# Mutations in a nanobody directed at a Verrucomicrobiae pyrophosphokinase

The target is 2-amino-4-hydroxy-6-hydroxymethyldihydropteridine pyrophosphokinase from Verrucomicrobiae.

Target sequence: MPKIGLSLGSNLGDRLANLSIAVRRLEPVRSSEHFLVSSVYETDPVGCPPGSPSFYNATIEIETELTPLALLEETQRLEIQMGREEDHEKNAPRPIDIDLLYYGDLVVESPDLALPHPRMYQREFVLRPLREIRPDLVSEELLSSVSNQEEKVAPIEGRINVPDPV

Starting nanobody, numbered sequentially along the chain: QVQLQESGGGVVGPGGSLRLACAFSGRTATVYEMAWFRQTPGEERDFVAAIFLTFGSTSYGDFVEGRFTITRDNAKNTVNLQMNFLKPEDTADYYCAAKTVNGDPDEYDYWGQGTQVTVSS

Structure prediction before any mutation:
């Protein structure tokens, strides 16, 4: 069964609670007990207007029987649902971002989805949490090549509230 | 900061096989994707194959039609292109390319010099 990497981000409201809620709502998508979850990292808002709140970021790894597109549809549905806004507010802020990073060893190149995620290797806020759970996918040398010491990606003391694995 | 060197090009008859190699050196740990392209004079480069080095994920240009296989050899910092059932239309210069974490994800940052493949009857 393929292992699927997901990146989670929140810069609105109770950021840690948003990450924890997203993980809980992804539980029905999982088809096995396989579950890896990183620490939560506080990251500077890159490419955002001045004064934008910092992000909390984490990565997880799961297994699912959903196809890549079906998984994308479910993650998009969860993003909208957590936004408390209906679809008619196209530009409403969302409290959670859920990005698909990889789907086993598949390459997907379609108008709606590209996997492995085309920008993950330029994103320390993806790579640093990912290295924590999958050090075989992100070497220390690769991570240090992406790191910018003036833009922080640092762990926080809080953790995602994970359901009991049994 | 990354150097690429192709080898294995040559002349072969139709239906024949060749194995191209691309050795990469320098800051090799920053390389996350390797690819092969080909080009005939006066034409744009065509995508042949790519491999993501950590995932092992591969993709191929449509014209490959299952005839080529890209693989990696982590011990030697090389990627290889096994080319089977070669046709005269496969005659081209073949280039190795690399993406690194410091480059534009939409472009390949480093290119080799190329190796000529000629398929002649």
């Amino acid at each position: 069964m393929p292992k699927i990497g997901l990146s989670l981000g929140s810069n609105l409201g109770d950021r840690l609670a948003n990450l924890s809620i997203a993980v809980r709502r992804l539980e029905p998508v999982r088809s096995s007990e396989h579950f890896l979850v990183s620490s939560v990292y506080e990251t500077d808002p890159v490419g955002c207007p001045p004064g934008s709140p910092s992000f909390y970021n984490a990565t997880i790894e799961i297994e699912t029987e959903l196809t890549p597109l079906a998984l994308l549809e479910e993650t998009q549905r969860l993003e909208i649902q957590m936004g408390r806004e209906e679809d008619h507010e196209k530009n409403a802020p969302r409290p959670i971002d859920i990005d698909l990073l990889y789907y086993g060893d598949l390459v997907v190149e379609s108008p709606d989805l590209a996997l492995p995620h085309p920008r993950m290797y330029q994103r320390e806020f993806v790579l640093r949490p990912l290295r924590e759970i999958r050090p075989d996918l992100v070497s220390e040398e690769l991570l240090s090549s992406v790191s910018n010491q003036e833009e922080k990606v640092a762990p926080i003391e809080g953790r995602i509230n994970v359901p009991d694995p049994v | 900061q990354v150097q690429l060197q192709e080898s294995g090009g040559g002349v072969v008859g139709p239906g024949g096989s060749l194995r191209l190699a691309c050795a990469f050196s320098g800051r090799t740990a920053t390389v996350y994707e390797m690819a092969w392209f080909r080009q005939t004079p006066g034409e744009e480069r065509d995508f042949v194959a790519a491999i993501f080095l950590t995932f092992g994920s591969t993709s191929y240009g449509d014209f490959v039609e299952g005839r080529f296989t890209i693989t990696r050899d982590n011990a030697k910092n090389t990627v290889n292109l096994q080319m089977n059932f070669l046709k005269p239309e496969d005659t081209a210069d073949y280039y190795c390319a690399a993406k690194t974490v410091n480059g534009d994800p939409d472009e390949y940052d480093y290119w080799g010099q190329g190796t000529q493949v000629t398929v002649s009857s």

All structures and binding outcomes described here are computed predictions, not measurements.

## F52I

In the starting design, binder F52 in CDR2 rests against target V107 and P116. The F52I mutant ranks about the same and is not kept. Isoleucine retains P116 and exchanges V107 for target Y121, suggesting that one hydrophobic contact offsets the other.

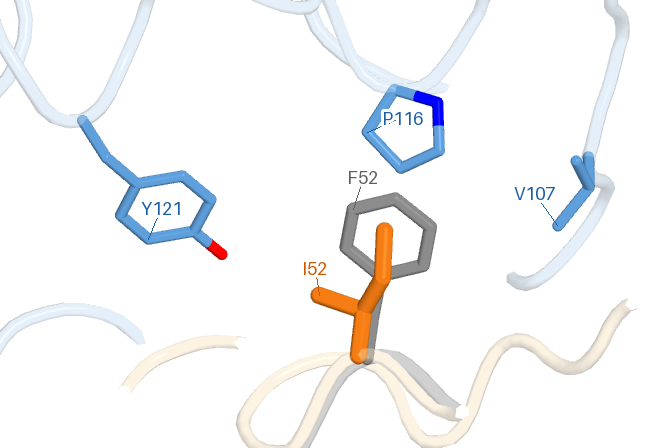
F52I with target V107, P116 and Y121, showing the old side chain in gray, the new one in orange and target residues in blue. The close-ups each come from a single predicted structure, whose polar contacts are dashed; the text follows the consensus of the predictions, so the two can differ.

## F52L

F52L places leucine at the same site beside target V107 and P116. This mutant is predicted to bind worse. Leucine reaches only P116, and binder S59 also loses V107. Unlike isoleucine, it gains nothing in return, which may explain the difference between the isomers.

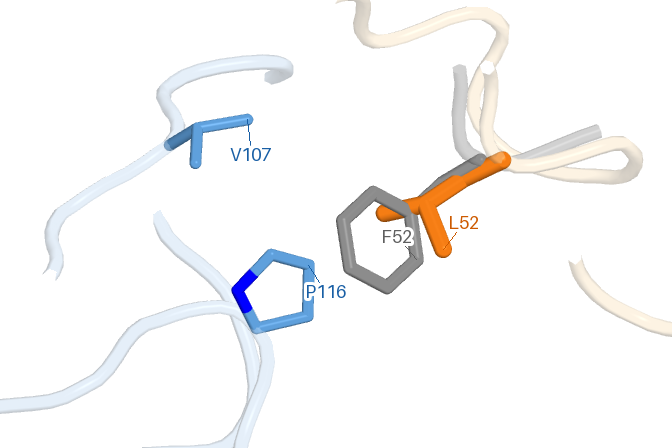
F52L beside target V107 and P116.

## Y32N

Binder Y32 in CDR1 lies against target Y121. Y32N gives a far poorer predicted binder, which the model cannot place reliably on the target. A short polar amide probably cannot replace the broad contact between two aromatic rings.

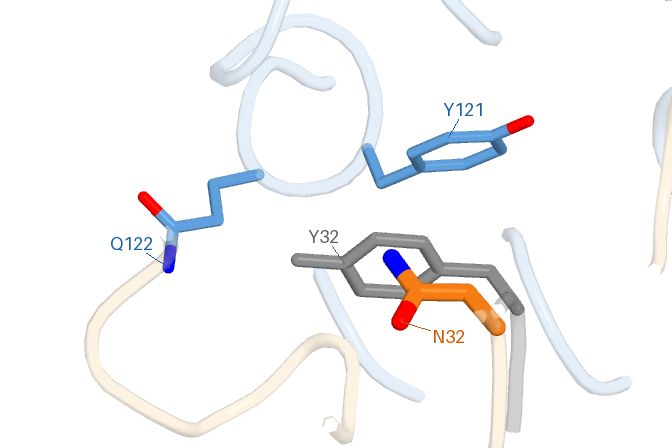
Y32N with target Y121 and Q122.

## G103Y

G103Y adds a large ring in CDR3, where the binder's glycine only grazes target Q122. The mutation is computed to be unfavorable. The backbone of Y103 gains a hydrogen bond to Q122, so the contacts do not explain the decline.

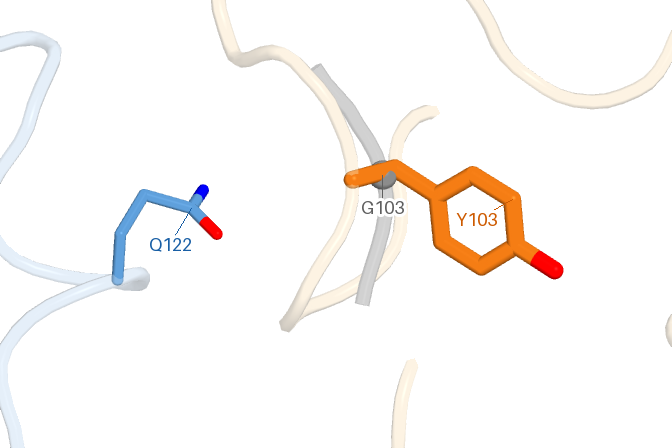
G103Y near target Q122.

## V101H

Binder V101 in CDR3 sits against L142, S145 and V146 on a target helix. With V101H, the design is far less likely to bind, by the model. No dependable complex emerges, plausibly because the larger, polar imidazole suits this mostly aliphatic surface poorly.

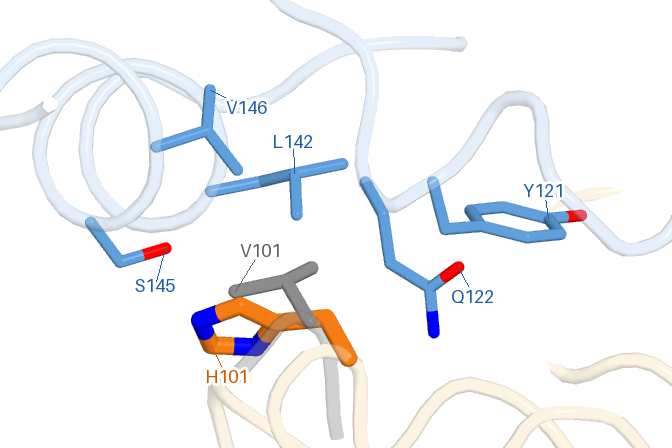
V101H among target Y121, Q122, L142, S145 and V146.

## R27Y/F55N

This mutant changes binder R27 in CDR1, which brushes target S145, and binder F55 in CDR2, which nestles among target Y102, P116, M120, Y121 and L137. R27Y/F55N ranks far lower, and its placement on the target is uncertain. Removing a ring from that hydrophobic pocket is the likelier cause, although neither mutation is tested alone.

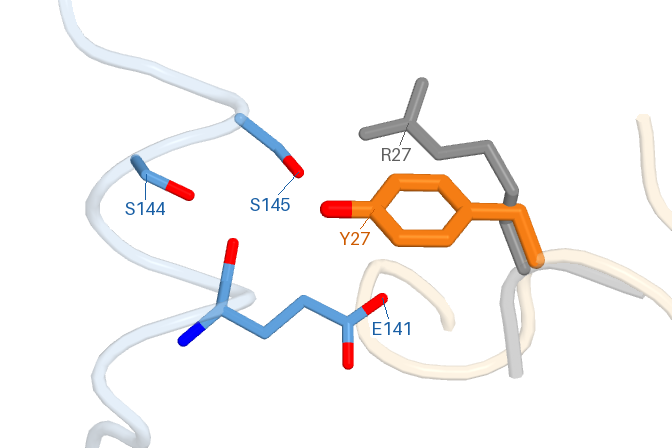
R27Y with target E141, S144 and S145, the mutant being superimposed on the earlier design's pose.

## R27Q

R27Q alone removes the charge of the binder arginine that skirts target S145. Predicted binding is essentially unchanged, and arginine stays. Glutamine makes no persistent target contact, so the charge appears to contribute little in this design.

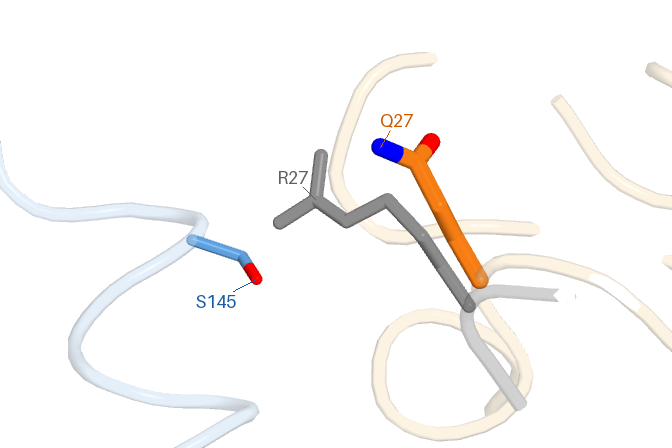
R27Q near target S145.

## N102L

Binder N102 in CDR3 forms a hydrogen bond to the backbone of target S145. N102L is predicted to bind far worse, with no well-defined binding mode. Leucine is similar in size but has no polar side-chain group, which points to the hydrogen bond as an anchor for the loop.

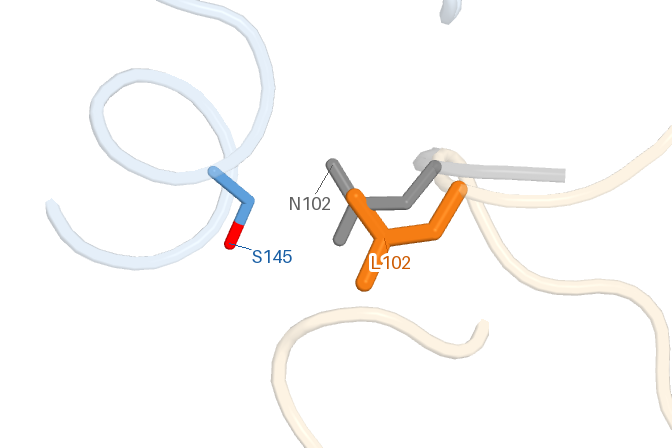
N102L beside target S145.

## G103T

G103T puts threonine in place of the binder glycine at the fringe of target Q122. The mutant ranks lower, leaving the starting sequence as the best design so far. Like tyrosine, threonine gains a hydrogen bond from its backbone to Q122. Since two quite different side chains both fare worse, the loop may depend on glycine's conformational freedom.

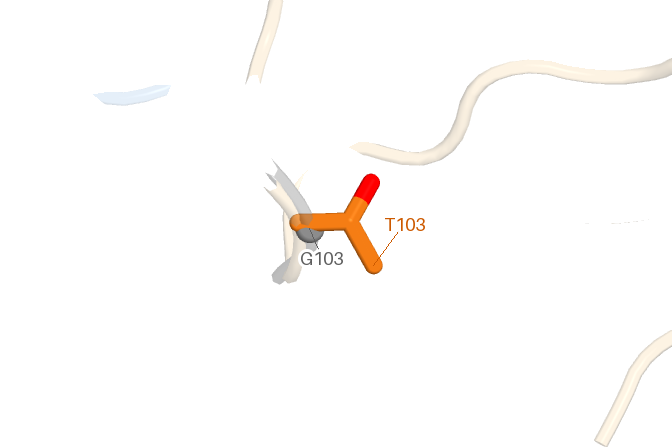
G103T, with no target residue near enough to be drawn.

## S57G/T58A

In CDR2, binder S57 touches target D105 and hydrogen-bonds to its backbone, while binder T58 has marginal contact with target V107. S57G/T58A is a better predicted binder and becomes the best design so far.

G57 only skims D105 and V107, and A58 remains marginal at V107. Elsewhere, binder F52 gains target Y121, binder T54 loses its hydrogen bond to Y121, and binder F55 loses target M120. These changes do not readily explain the gain. Glycine might relax the loop, but the effects of the two mutations cannot be separated.

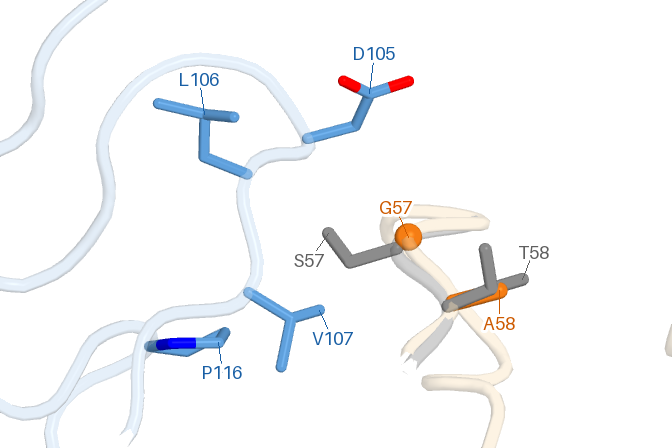
S57G/T58A with target D105, L106, V107 and P116.

## Y32L

On this new background, Y32L replaces the binder ring facing target Y121 with an aliphatic group. The change is computed to be unfavorable.

Leucine still meets Y121, but other contacts shift. Binder F52, V101 and P105 lose target Y121, S145 and Q122, respectively, while binder F55 regains target M120 and the V101 backbone bonds to Q122. Together with Y32N, this suggests that a hydrophobic side chain does part of the job and tyrosine does it more fully.

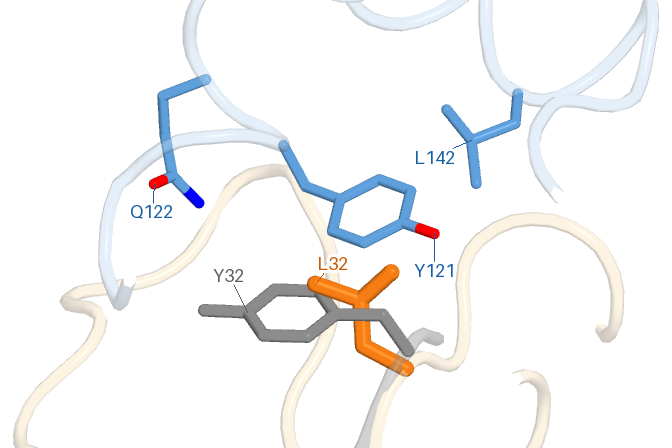
Y32L with target Y121, Q122 and L142.

## T54Q

Binder T54 in CDR2 contacts target L137. The T54Q mutant is predicted to bind better and is carried forward. Glutamine keeps L137 and forms a hydrogen bond to target Y121, although binder F52 loses its contact with that tyrosine. The longer side chain may bring a polar group more easily within reach of Y121.

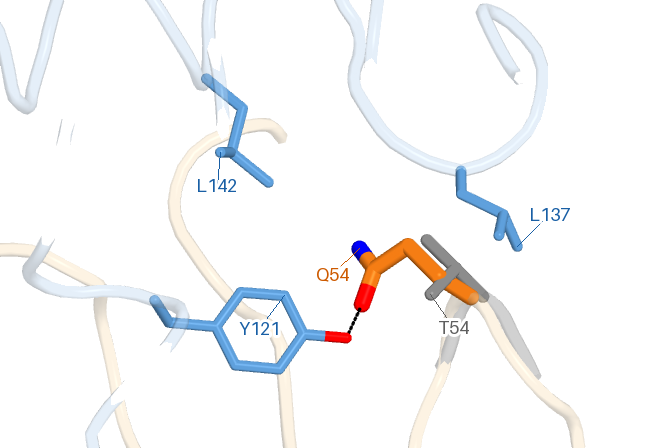
T54Q with target Y121, L137 and L142.

## F55L

F55L shrinks the binder residue in the pocket formed by target Y102, P116, Y121, L137 and, less consistently, M120. The mutant ranks higher and becomes the best design so far. Leucine keeps Y102, P116 and L137, and binder Y32 gains a hydrogen bond to target Q122. A smaller hydrophobic group may let the neighboring loops settle more comfortably, even though it touches less of the pocket.

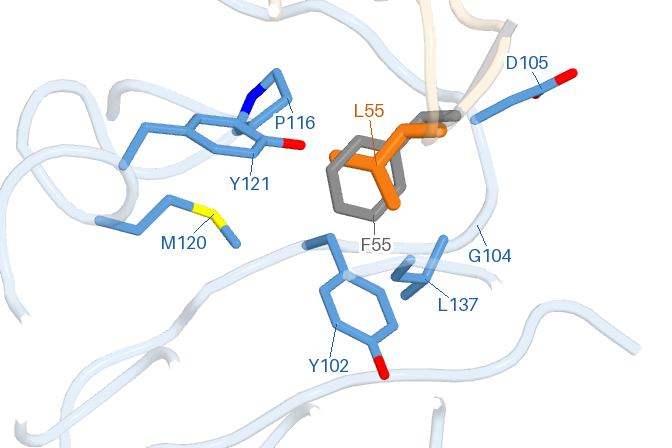
F55L among target Y102, P116, M120, Y121 and L137.

## F52W

F52W enlarges the binder ring that lies over target V107 and P116. The mutation is computed to be about neutral and is not adopted. Tryptophan contacts P116 and target Y121, while binder Q54 gains close contact with Y121 and binder L55 with target M120. As with isoleucine, giving up V107 for Y121 seems an even trade, and the added contacts bring no clear benefit.

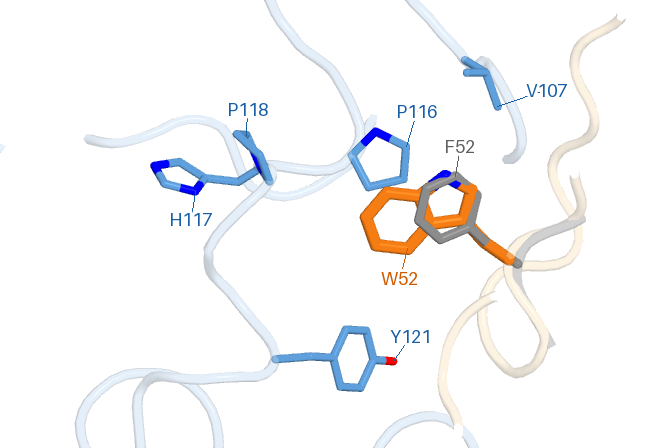
F52W with target V107, P116, H117, P118 and Y121.

## L55Y/P105H

Binder L55 occupies the pocket at target Y102, P116 and L137, and binder P105 in CDR3 leans on target Q122. L55Y/P105H is a far poorer predicted binder.

Y55 keeps P116 but exchanges Y102 and L137 for target D105, while H105 meets target P118 and R119 instead of Q122. Tyrosine may be too bulky or polar for the pocket, and removing proline may loosen CDR3. Either or both could be responsible.

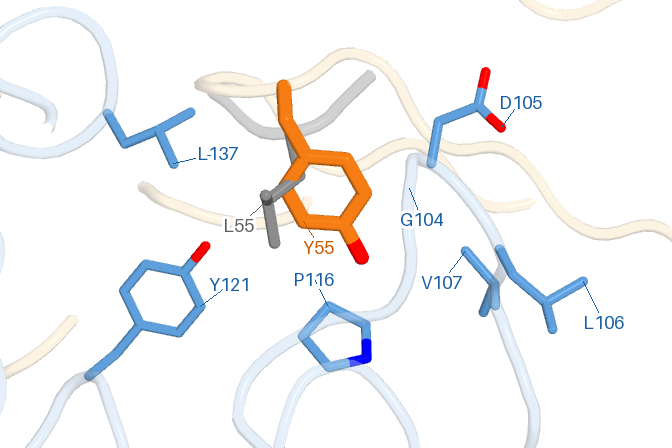
L55Y with target D105, V107, P116, Y121 and L137.

## G56F/N102L

Binder G56 in CDR2 lightly contacts target D105, and binder N102 holds the backbone of target S145 through a hydrogen bond. G56F/N102L is less likely to bind, by the model.

F56 stays at the margin of D105, L102 merely brushes S145, and binder L55 gains target Y121. The lost hydrogen bond is the probable cause, given the earlier N102L result. The decline is smaller here, but the background also differs, so G56F cannot be credited with softening it.

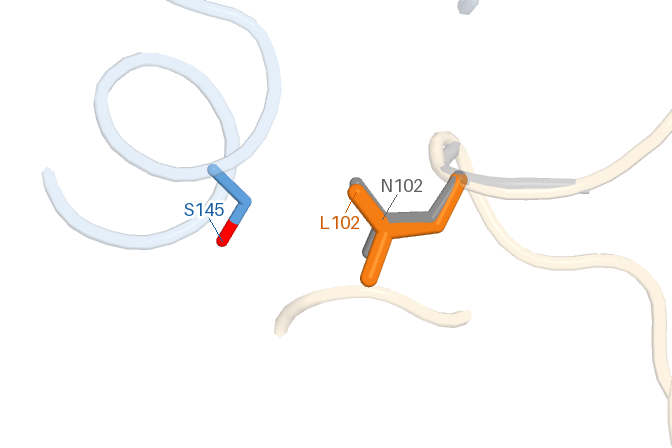
N102L of the double mutant, beside target S145.

## L55W

L55W introduces an indole where the binder's leucine contacts target Y102, P116 and L137. This mutant is predicted to bind far worse, and leucine is retained. Tryptophan keeps Y102 and L137 and reaches target M120 and Y121, but loses P116. With leucine also ranking above phenylalanine, the pocket appears to have limited room for bulky rings.

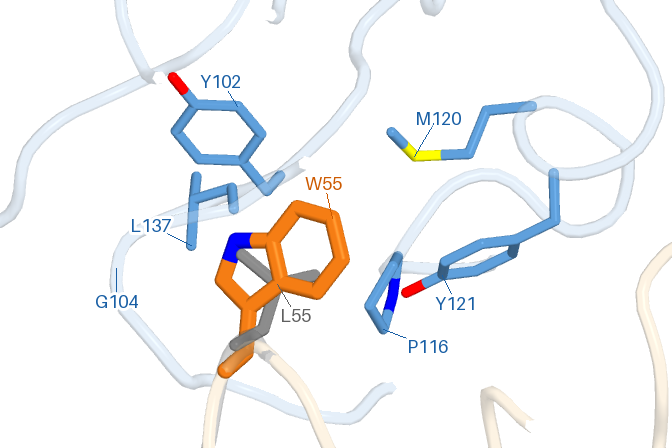
L55W among target Y102, G104, P116, M120, Y121 and L137.

## T54Q/F55L/S57G/T58A

The best design overall carries T54Q/F55L/S57G/T58A, all in CDR2. It ranks far higher than the starting nanobody, and its interface is modelled with confidence.

Final sequence: QVQLQESGGGVVGPGGSLRLACAFSGRTATVYEMAWFRQTPGEERDFVAAIFLQLGGASYGDFVEGRFTITRDNAKNTVNLQMNFLKPEDTADYYCAAKTVNGDPDEYDYWGQGTQVTVSS

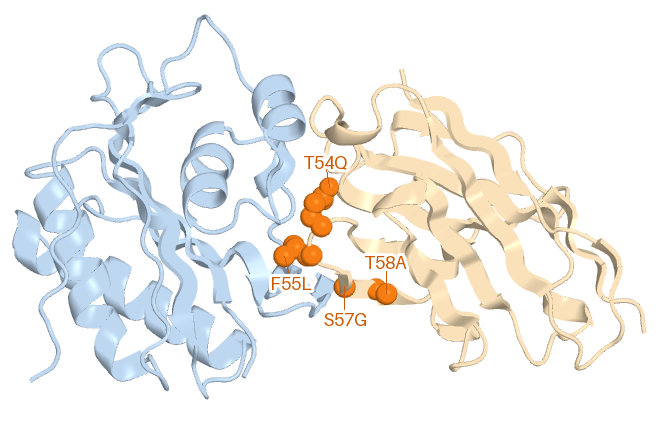
The final complex, with the target in pale blue, the binder in pale orange and the side chains changed by T54Q/F55L/S57G/T58A as orange spheres.

## What the predictions favor against this target

In CDR2, the predictions favor a medium-sized hydrophobic side chain at binder position 55, facing target Y102, P116 and L137. Leucine does best among those tried. Position 52 is more tolerant: phenylalanine, isoleucine and tryptophan each reach target P116 plus either V107 or Y121. Glutamine is preferred to threonine at 54, beside target L137, although its hydrogen bond to Y121 is absent from the final model and may not be the reason. G57 and A58 are favored as a pair.

In the other loops, the predictions favor keeping the original anchors. These are aromatic Y32 against target Y121 and Q122, compact nonpolar V101 against target Y121, L142, S145 and V146, and the N102 amide bonded to the target S145 backbone. Glycine is preferred at binder position 103. Binder R27 hydrogen-bonds to S145 in the final model, though glutamine serves about as well in the starting design.

The model disfavors asparagine or leucine at binder position 32, leucine at 52 or 102, histidine at 101, tyrosine or threonine at 103, and tryptophan at 55. Asparagine and tyrosine at 55 are also suspect, but appear only in double mutants. Across this surface, matching side-chain size and polarity to each site seems to matter more for predicted binding than adding contacts.